Mutating a minibinder against a Prevotella BACON domain-containing protein

The target is a BACON domain-containing protein from Prevotella: MASALLGFASCGDKTDPVGLWDPMEWVADHPGNPTKITAEAKGGTFAVTCTNYSRPWLDSYVTVDGKKVLAVEEGKEWDYRHIKKDWYEIEVKGNTYWLTIEPNTTGKERTLTVYVTAGDIFDTINIVQKKE

The starting minibinder is: QNFLEELKNLPPNSLDFRLLAQKLILRMMGSKNKKNPEKFAKDIVSYAKNDPKMKEVIKAFIELVKKELKQFPPEYREVVKKTIKELEKLL

Folding the sequences together gives this model.
Amino acid sequence: MASALLGFASCGDKTDPVGLWDPMEWVADHPGNPTKITAEAKGGTFAVTCTNYSRPWLDSYVTVDGKKVLAVEEGKEWDYRHIKKDWYEIEVKGNTYWLTIEPNTTGKERTLTVYVTAGDIFDTINIVQKKE
Amino acid sequence: QNFLEELKNLPPNSLDFRLLAQKLILRMMGSKNKKNPEKFAKDIVSYAKNDPKMKEVIKAFIELVKKELKQFPPEYREVVKKTIKELEKLL
Repeated sequence: MASALLGFASCGDKTDPVGLWDPMEWVADHPGNPTKITAEAKGGTFAVTCTNYSRPWLDSYVTVDGKKVLAVEEGKEWDYRHIKKDWYEIEVKGNTYWLTIEPNTTGKERTLTVYVTAGDIFDTINIVQKKE
Repeated sequence: QNFLEELKNLPPNSLDFRLLAQKLILRMMGSKNKKNPEKFAKDIVSYAKNDPKMKEVIKAFIELVKKELKQFPPEYREVVKKTIKELEKLL
């Protein structure tokens, strides 16, 4: 039986079930960083595609203006491919995340962090929506 | 990333504990765990060797998963149940 060896860049101990997975890779139809979206105050629909995992999904929460918000209400079934809230909707179709952002009527810039995963690897899609 | 070590630093009744534990639940639903839930359970329990605090964290995690089982997508409930059963056996 082979002995366990020390890992490189230690992400905890070698027995951590996390493993080392390739980072999620992305393309999008907007310029710049695919996972950083600047949305106009009027909102819009955005598509962000994970190119190296075929069926990624959503984590159980988002962060809205720095506060963690549960995607699923207590006692409700977790829909790991769809989150719909007051001003944002995220739907995963295959390997593409579709984000629909409603008009911003708050008078303030607002932010949304969407947590995404392919199981053993996690990433984020970050939206900043302008106030005007 | 070692979610179990991070869980030791969070109150078990906190939102932060629940959200971090849910990332470990997502791993249970991942393709590697579906193929080998016994290995996943063995890896997790290995953190409790000579660590009574980690053993308590893993127990709290098991109870959370059991309480929330019906929230998981139906197609993953069986693999999650199997993984929890293996954890209880080894712990």

All structures and binding outcomes described here come from computation, and none has been measured.

1. What happens when G30P puts proline in a binder loop, where glycine only grazes the target's W57 and G119? The candidate ranks far lower than the starting design, which remains the reference, the best design so far. No reliable binding pose emerges. Glycine allows backbone angles that proline cannot adopt, so the loop's shape may matter more here than its direct contacts.

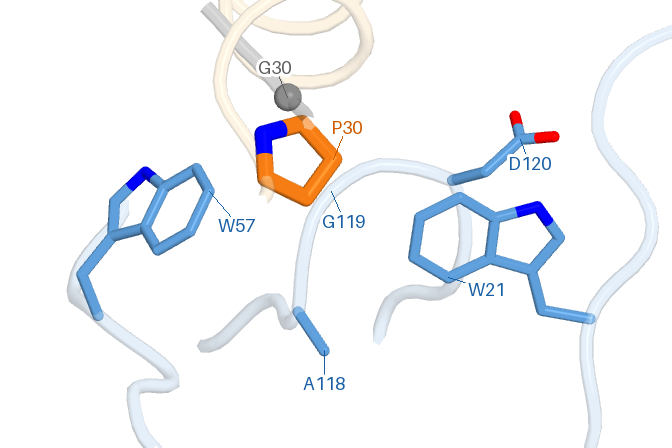
G30P near target W57, G119 and D120, with the old side chain in gray, the new one in orange and target residues in blue. These views use one predicted model apiece and draw its polar contacts as dashes; the text follows the consensus of the predictions, so the two can differ.

2. Can a polar side chain stand in for the binder's L19, which lies in helix 2 against target Y61, K68 and L70? With L19N the design ranks far lower, and its placement on the target becomes uncertain. Asparagine is close to leucine in size, but its amide probably makes a poor partner for the nonpolar surfaces of these side chains.

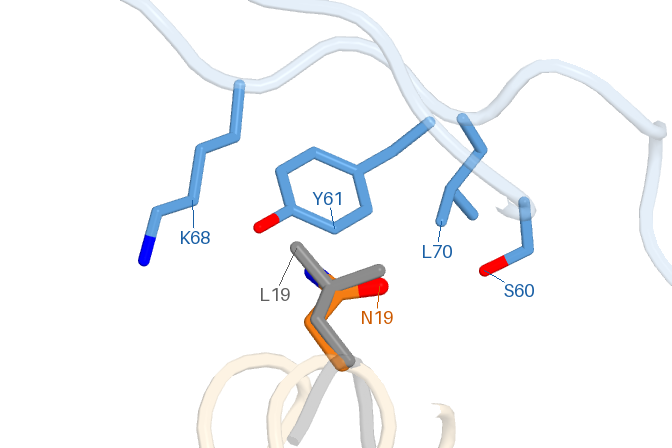
L19N laid onto the earlier design's pose, with target Y61, K68 and L70.

3. Further along helix 2, the binder's R27 rests against target V18. Does R27K, which keeps the positive charge, make a difference? It ranks lower and yields no dependable pose. Charge alone seems insufficient here, and lysine's compact ammonium group may suit these surroundings less well than arginine's broad, flat tip.

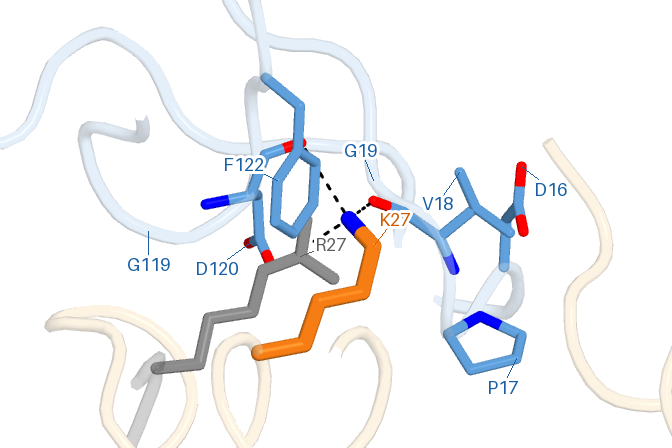
R27K among target P17, V18, D120 and F122.

4. What does P73S do to the binder loop whose proline leans on target Y80? This candidate ranks higher and becomes the reference. Serine only brushes target E77 and Y80, and the salt bridge from binder R77 to target E77 disappears. Elsewhere, binder Q1 and N2 meet target V18, and binder R27 hydrogen-bonds to the backbone of target P17. A freer loop may let the binder settle differently, since serine's own contacts do not explain the gain.

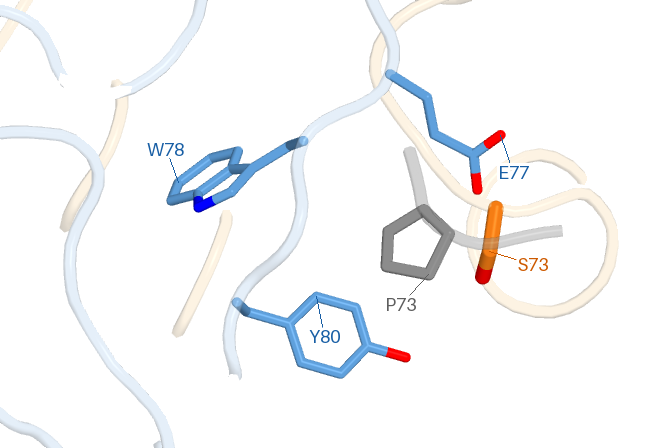
P73S beside target E77, W78 and Y80.

5. The binder's R27 now touches target P17, V18 and D120, hydrogen-bonding to the backbones of P17 and D120 and forming a salt bridge with D120. How does the charge reversal R27E fare? It ranks far lower, with no convincing arrangement of the complex. The likely cause is repulsion between the new glutamate and the target's aspartate.

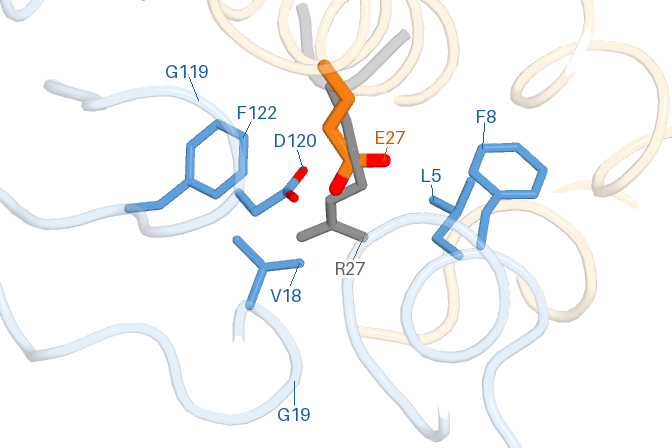
R27E with target V18, G119, D120 and F122.

6. In helix 1, the binder's F3 lies against target F122. What comes of adding a hydroxyl to that ring through F3Y? The result ranks far lower, and the binder cannot be placed with confidence. The hydroxyl may lack room, or it may be shielded from water without finding a hydrogen-bond partner.

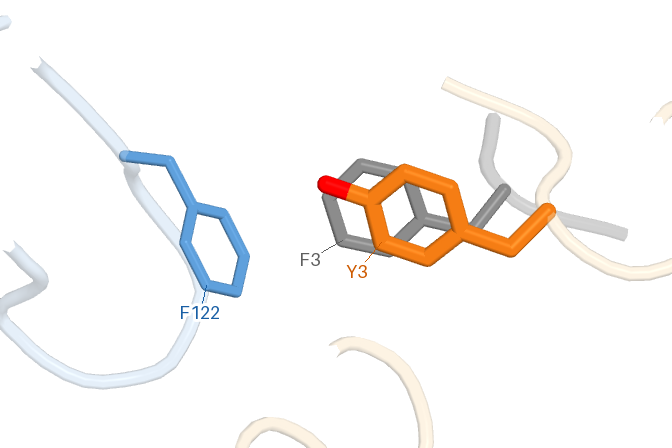
F3Y next to target F122.

7. What if R27M makes binder position 27 neutral, replacing the arginine that touches target P17 and V18 and pairs with D120? The design ranks higher, and M27 joins S73 in the reference. Methionine fits against target D120 and F122, while binder N33 gains a hydrogen bond to D120. Binder Q1 and N2 leave target V18, and binder K23 loses a hydrogen bond to target Y61. Taken with the lysine and glutamate results, this suggests that flexible, nonpolar packing beside F122 serves better than either charge.

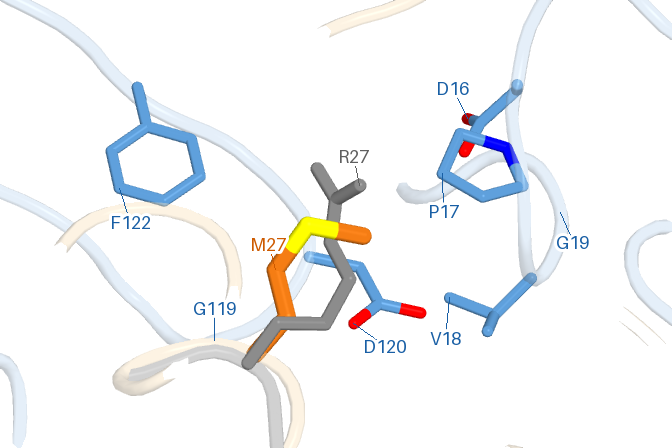
R27M among target P17, V18, D120 and F122.

8. The binder's K32, in helix 3, lies along target L5 and W21. How does the short, acidic side chain of K32D compare? It ranks far lower. Aspartate still touches W21 and hydrogen-bonds to it, but the L5 contact is gone and the binder shifts, bringing its L26 to target T117 and its Q71 to the backbone of target K76. These gains do not explain the drop, which may reflect the reversed charge or aspartate's poor fit in a helix.

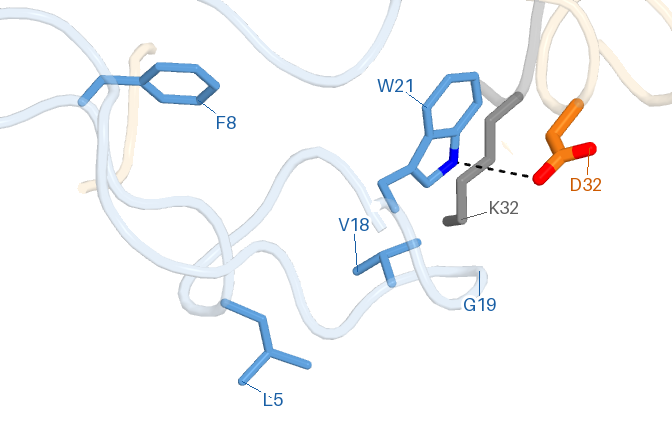
K32D near target L5, F8 and W21.

9. Binder Q22, in helix 2, hydrogen-bonds to target S60 and touches W78, a tryptophan that the binder's loop residue F72 also meets. What follows from making Q22M and F72D together? The pair ranks far lower. Methionine stays against S60 and W78 without the hydrogen bond, and aspartate finds no lasting partner. As the binder moves, its L26 reaches target T117, but its M27 leaves target D120 and its Q71 loses a backbone hydrogen bond with W78. A looser hold around W78 is a plausible cause, though neither mutation can be blamed alone.

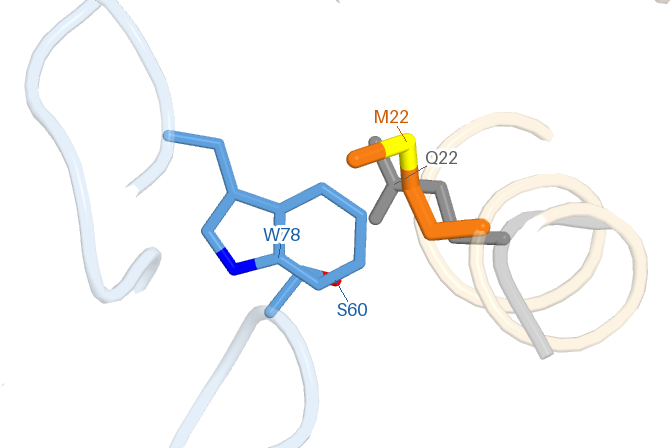
Q22M beside target S60 and W78.

10. Binder L26 sits in helix 2 among target W57, D59, W78 and F122, a turn from where binder Q22 meets target S60 and W78. Where does Q22I with L26Y rank? Lower than the reference. Isoleucine keeps glutamine's neighbors but lacks its hydrogen bond, while tyrosine trades target W78 for Y80 and bonds to the backbone of target L58. The pose also changes, placing binder Q71 against target G75 and K76. The cost could lie in branched isoleucine, in accommodating tyrosine's hydroxyl, or in both.

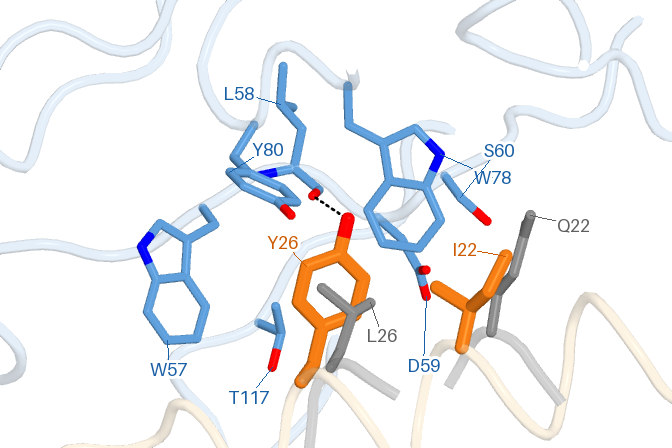
L26Y and Q22I with target W57, L58, D59, S60, W78 and Y80.

11. The binder's loop residue Y76 nestles against target W57 and Y80. Arginine can also lie against aromatic rings, so what does Y76R bring? It ranks far lower, and no trustworthy pose is found. This patch probably prefers a rigid ring to a flexible cation, and the target's nearby R81 may disfavor another positive charge.

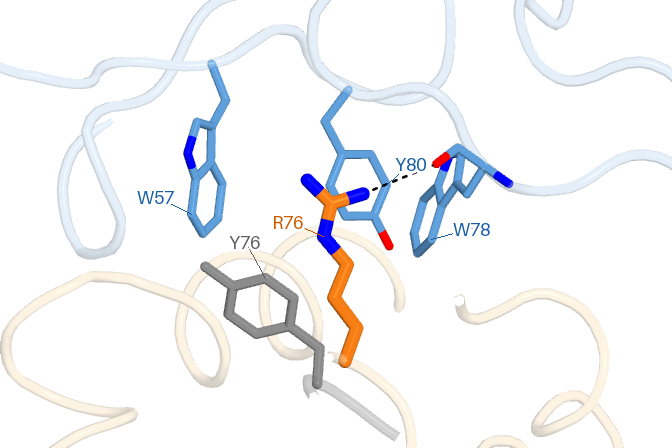
Y76R near target W57, W78 and Y80.

12. In the starting design, binder Y47 of helix 4 touches target T15, D16 and P17, but in the reference it has no persistent contact. Does Y47E matter? The candidate ranks lower. Glutamate is no more engaged with the target, yet the binder shifts and its F72 comes away from target W78. The effect is presumably indirect, perhaps through the binder's own packing or charge.

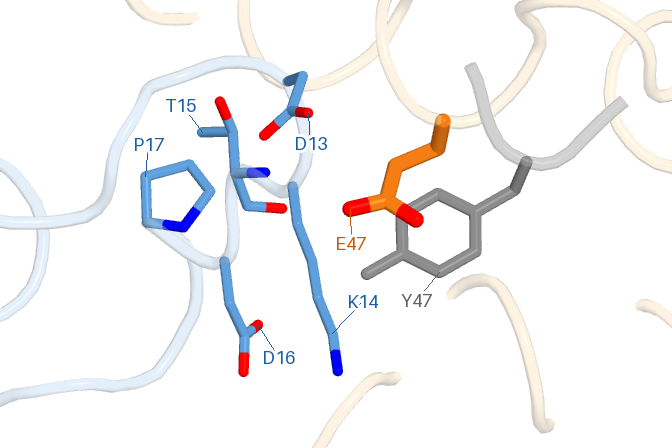
Y47E with target T15, D16 and P17.

13. What about L26F together with F72Q, replacing the binder leucine that meets target W57, D59, W78 and F122 and the loop phenylalanine that meets W78? This combination ranks higher, and both mutations pass into the reference. F26 keeps the leucine's partners and adds target Y80 and T117, while Q72 hydrogen-bonds to Y80. In the adjusted pose, binder Q71 engages target G75 and K76, although binder Q22, M27 and K32 lose their respective links to target S60, D120 and W21. Fuller aromatic packing and the new polar contact may both help, but their shares cannot be separated.

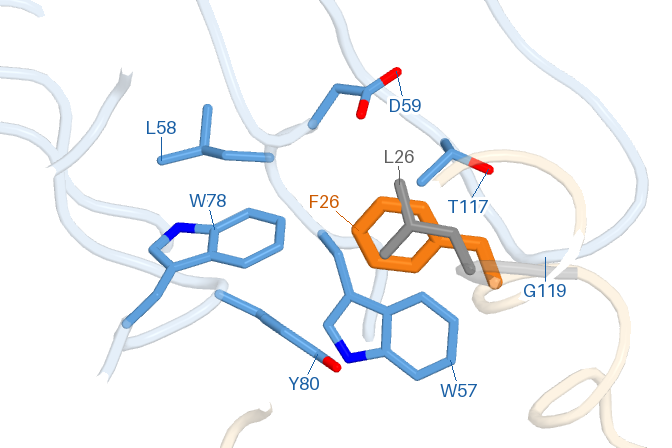
L26F among target W57, D59, W78, Y80 and T117.

14. Binder P74 is a loop proline that touches target E77. How does the design respond to P74I? It ranks about the same, and the reference keeps its proline. Isoleucine hardly reaches E77, while binder S73 gains a backbone hydrogen bond with target W78 and a contact with D79. These small changes may simply cancel.

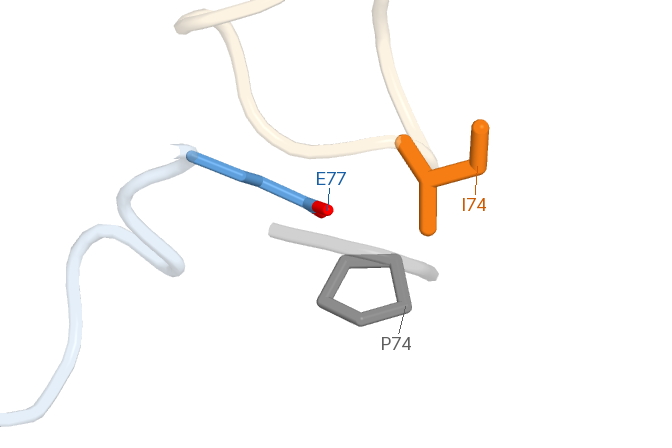
P74I beside target E77.

15. Binder Q22 now rests on target W78, and binder S73 on target Y80. What happens when Q22F and S73Y make both aromatic? The candidate ranks far lower. F22 touches target S60 and W78, and Y73 spreads from target E77 to Y80, hydrogen-bonding to D79. Binder L15 and K32 also regain contacts. However, binder P74 leaves target E77, and hydrogen bonds vanish between binder Q71 and target G75 and between binder Y76 and target W57. Either ring, or both, may displace interactions worth more than those added.

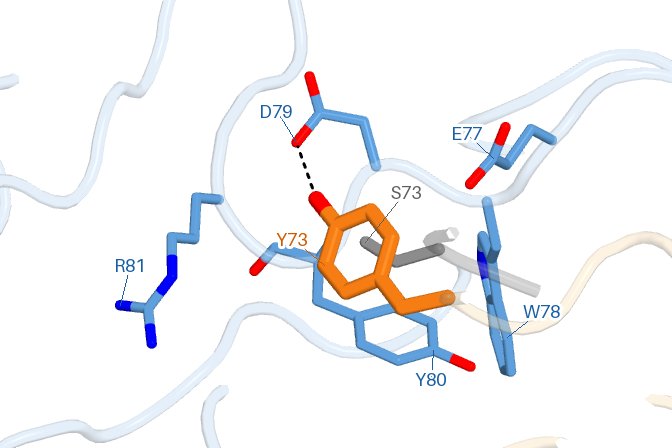
S73Y alongside target E77, W78, D79 and Y80.

16. The binder's K23, in helix 2, forms a salt bridge with target D59 and lies against F122. Is the aromatic ring of K23Y a useful exchange? The mutation ranks far lower and leaves the pose unresolved. Tyrosine cannot supply the salt bridge, which seems the simplest explanation, although its bulk could also interfere.

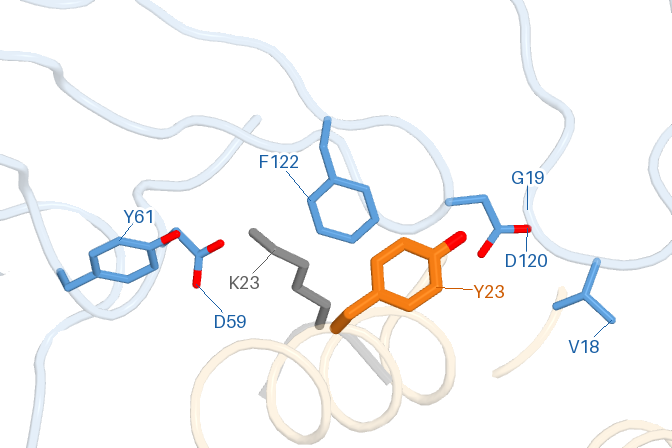
K23Y laid onto the earlier design's pose, with target D59, Y61 and F122.

17. Does K23M, which closely follows lysine's shape, behave differently at the same binder position between target D59 and F122? It too ranks far lower, again without a well-defined complex. Since a slender neutral side chain fares as poorly as a bulky one, the positive charge facing D59 is probably what counts.

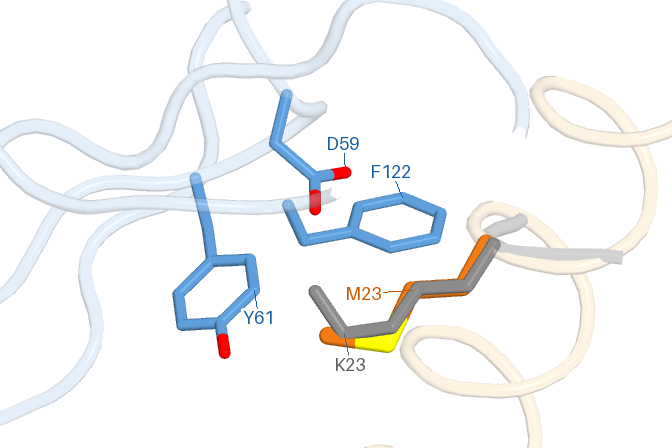
K23M laid onto the earlier design's pose, with target D59, Y61 and F122.

18. Binder Y76 now lies against target W57 and Y80 and hydrogen-bonds to W57 and R81. How does a purely nonpolar side chain serve this loop in Y76L? The design ranks far lower. Leucine retains only the Y80 contact, while binder M29 parts from Y80 and binder P74 from target E77. Together with the arginine result, this suggests that the site favors tyrosine's combination of a ring and a hydrogen-bonding tip.

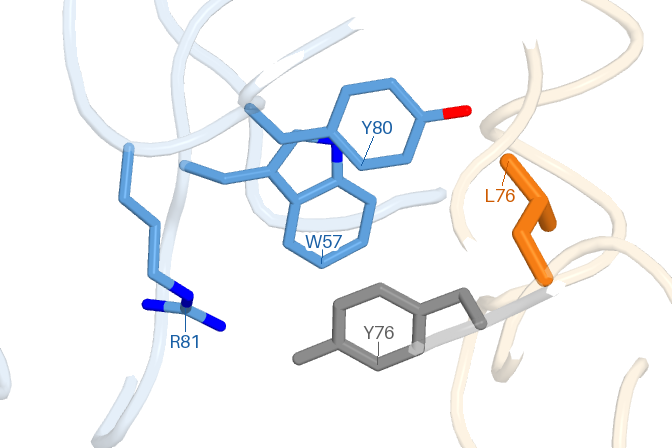
Y76L with target W57, Y80 and R81.

The best design overall carries L26F, R27M, F72Q and P73S, ranks far higher than the start and has a confidently predicted interface. Its sequence is: QNFLEELKNLPPNSLDFRLLAQKLIFMMMGSKNKKNPEKFAKDIVSYAKNDPKMKEVIKAFIELVKKELKQQSPEYREVVKKTIKELEKLL

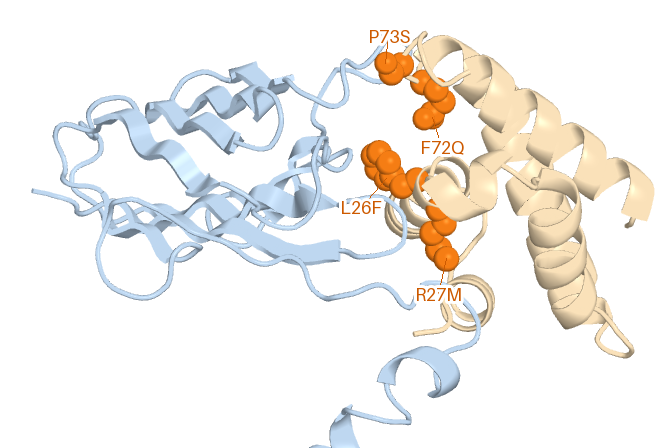
The whole final complex, with the target in pale blue, the binder in pale orange and the side chains that differ from the start as orange spheres.

What, then, does this target want from a binder? The predictions favor a helix 2 that covers the target's aromatic residues with nonpolar side chains. Binder L19 meets target Y61, and binder M27 joins F3 from helix 1 at target F122. Binder F26, favored in combination with Q72, fills the space among target W57, W78, Y80, T117 and F122. A positive charge appears necessary at binder position 23, opposite target D59, whereas neutral methionine is the best residue tried at 27. Modelled salt bridges also join binder D16, E75 and R77 to target K68, R81 and E77, respectively, though no mutation tests them directly.

Along binder residues 71 to 76, the predictions favor well-placed hydrogen bonds. Binder Q71 pairs with the backbone of target W78, binder Q72 bonds to target Y80, and binder Y76 bonds to target W57 and R81 while its ring lies against W57 and Y80. Serine is preferred to proline at binder position 73, and position 74 accepts proline or isoleucine.

The binder changes to avoid, by these predictions, are proline at 30, added polarity at 3 or 19, a neutral residue at 23, lysine or glutamate at 27, acidic residues at 32 or 47, and arginine or leucine at 76. Nonpolar replacements at 22 also rank lower, but each comes with a second mutation, so their own effect remains open. Extra contacts alone are a poor guide, because several candidates gain them and still rank lower.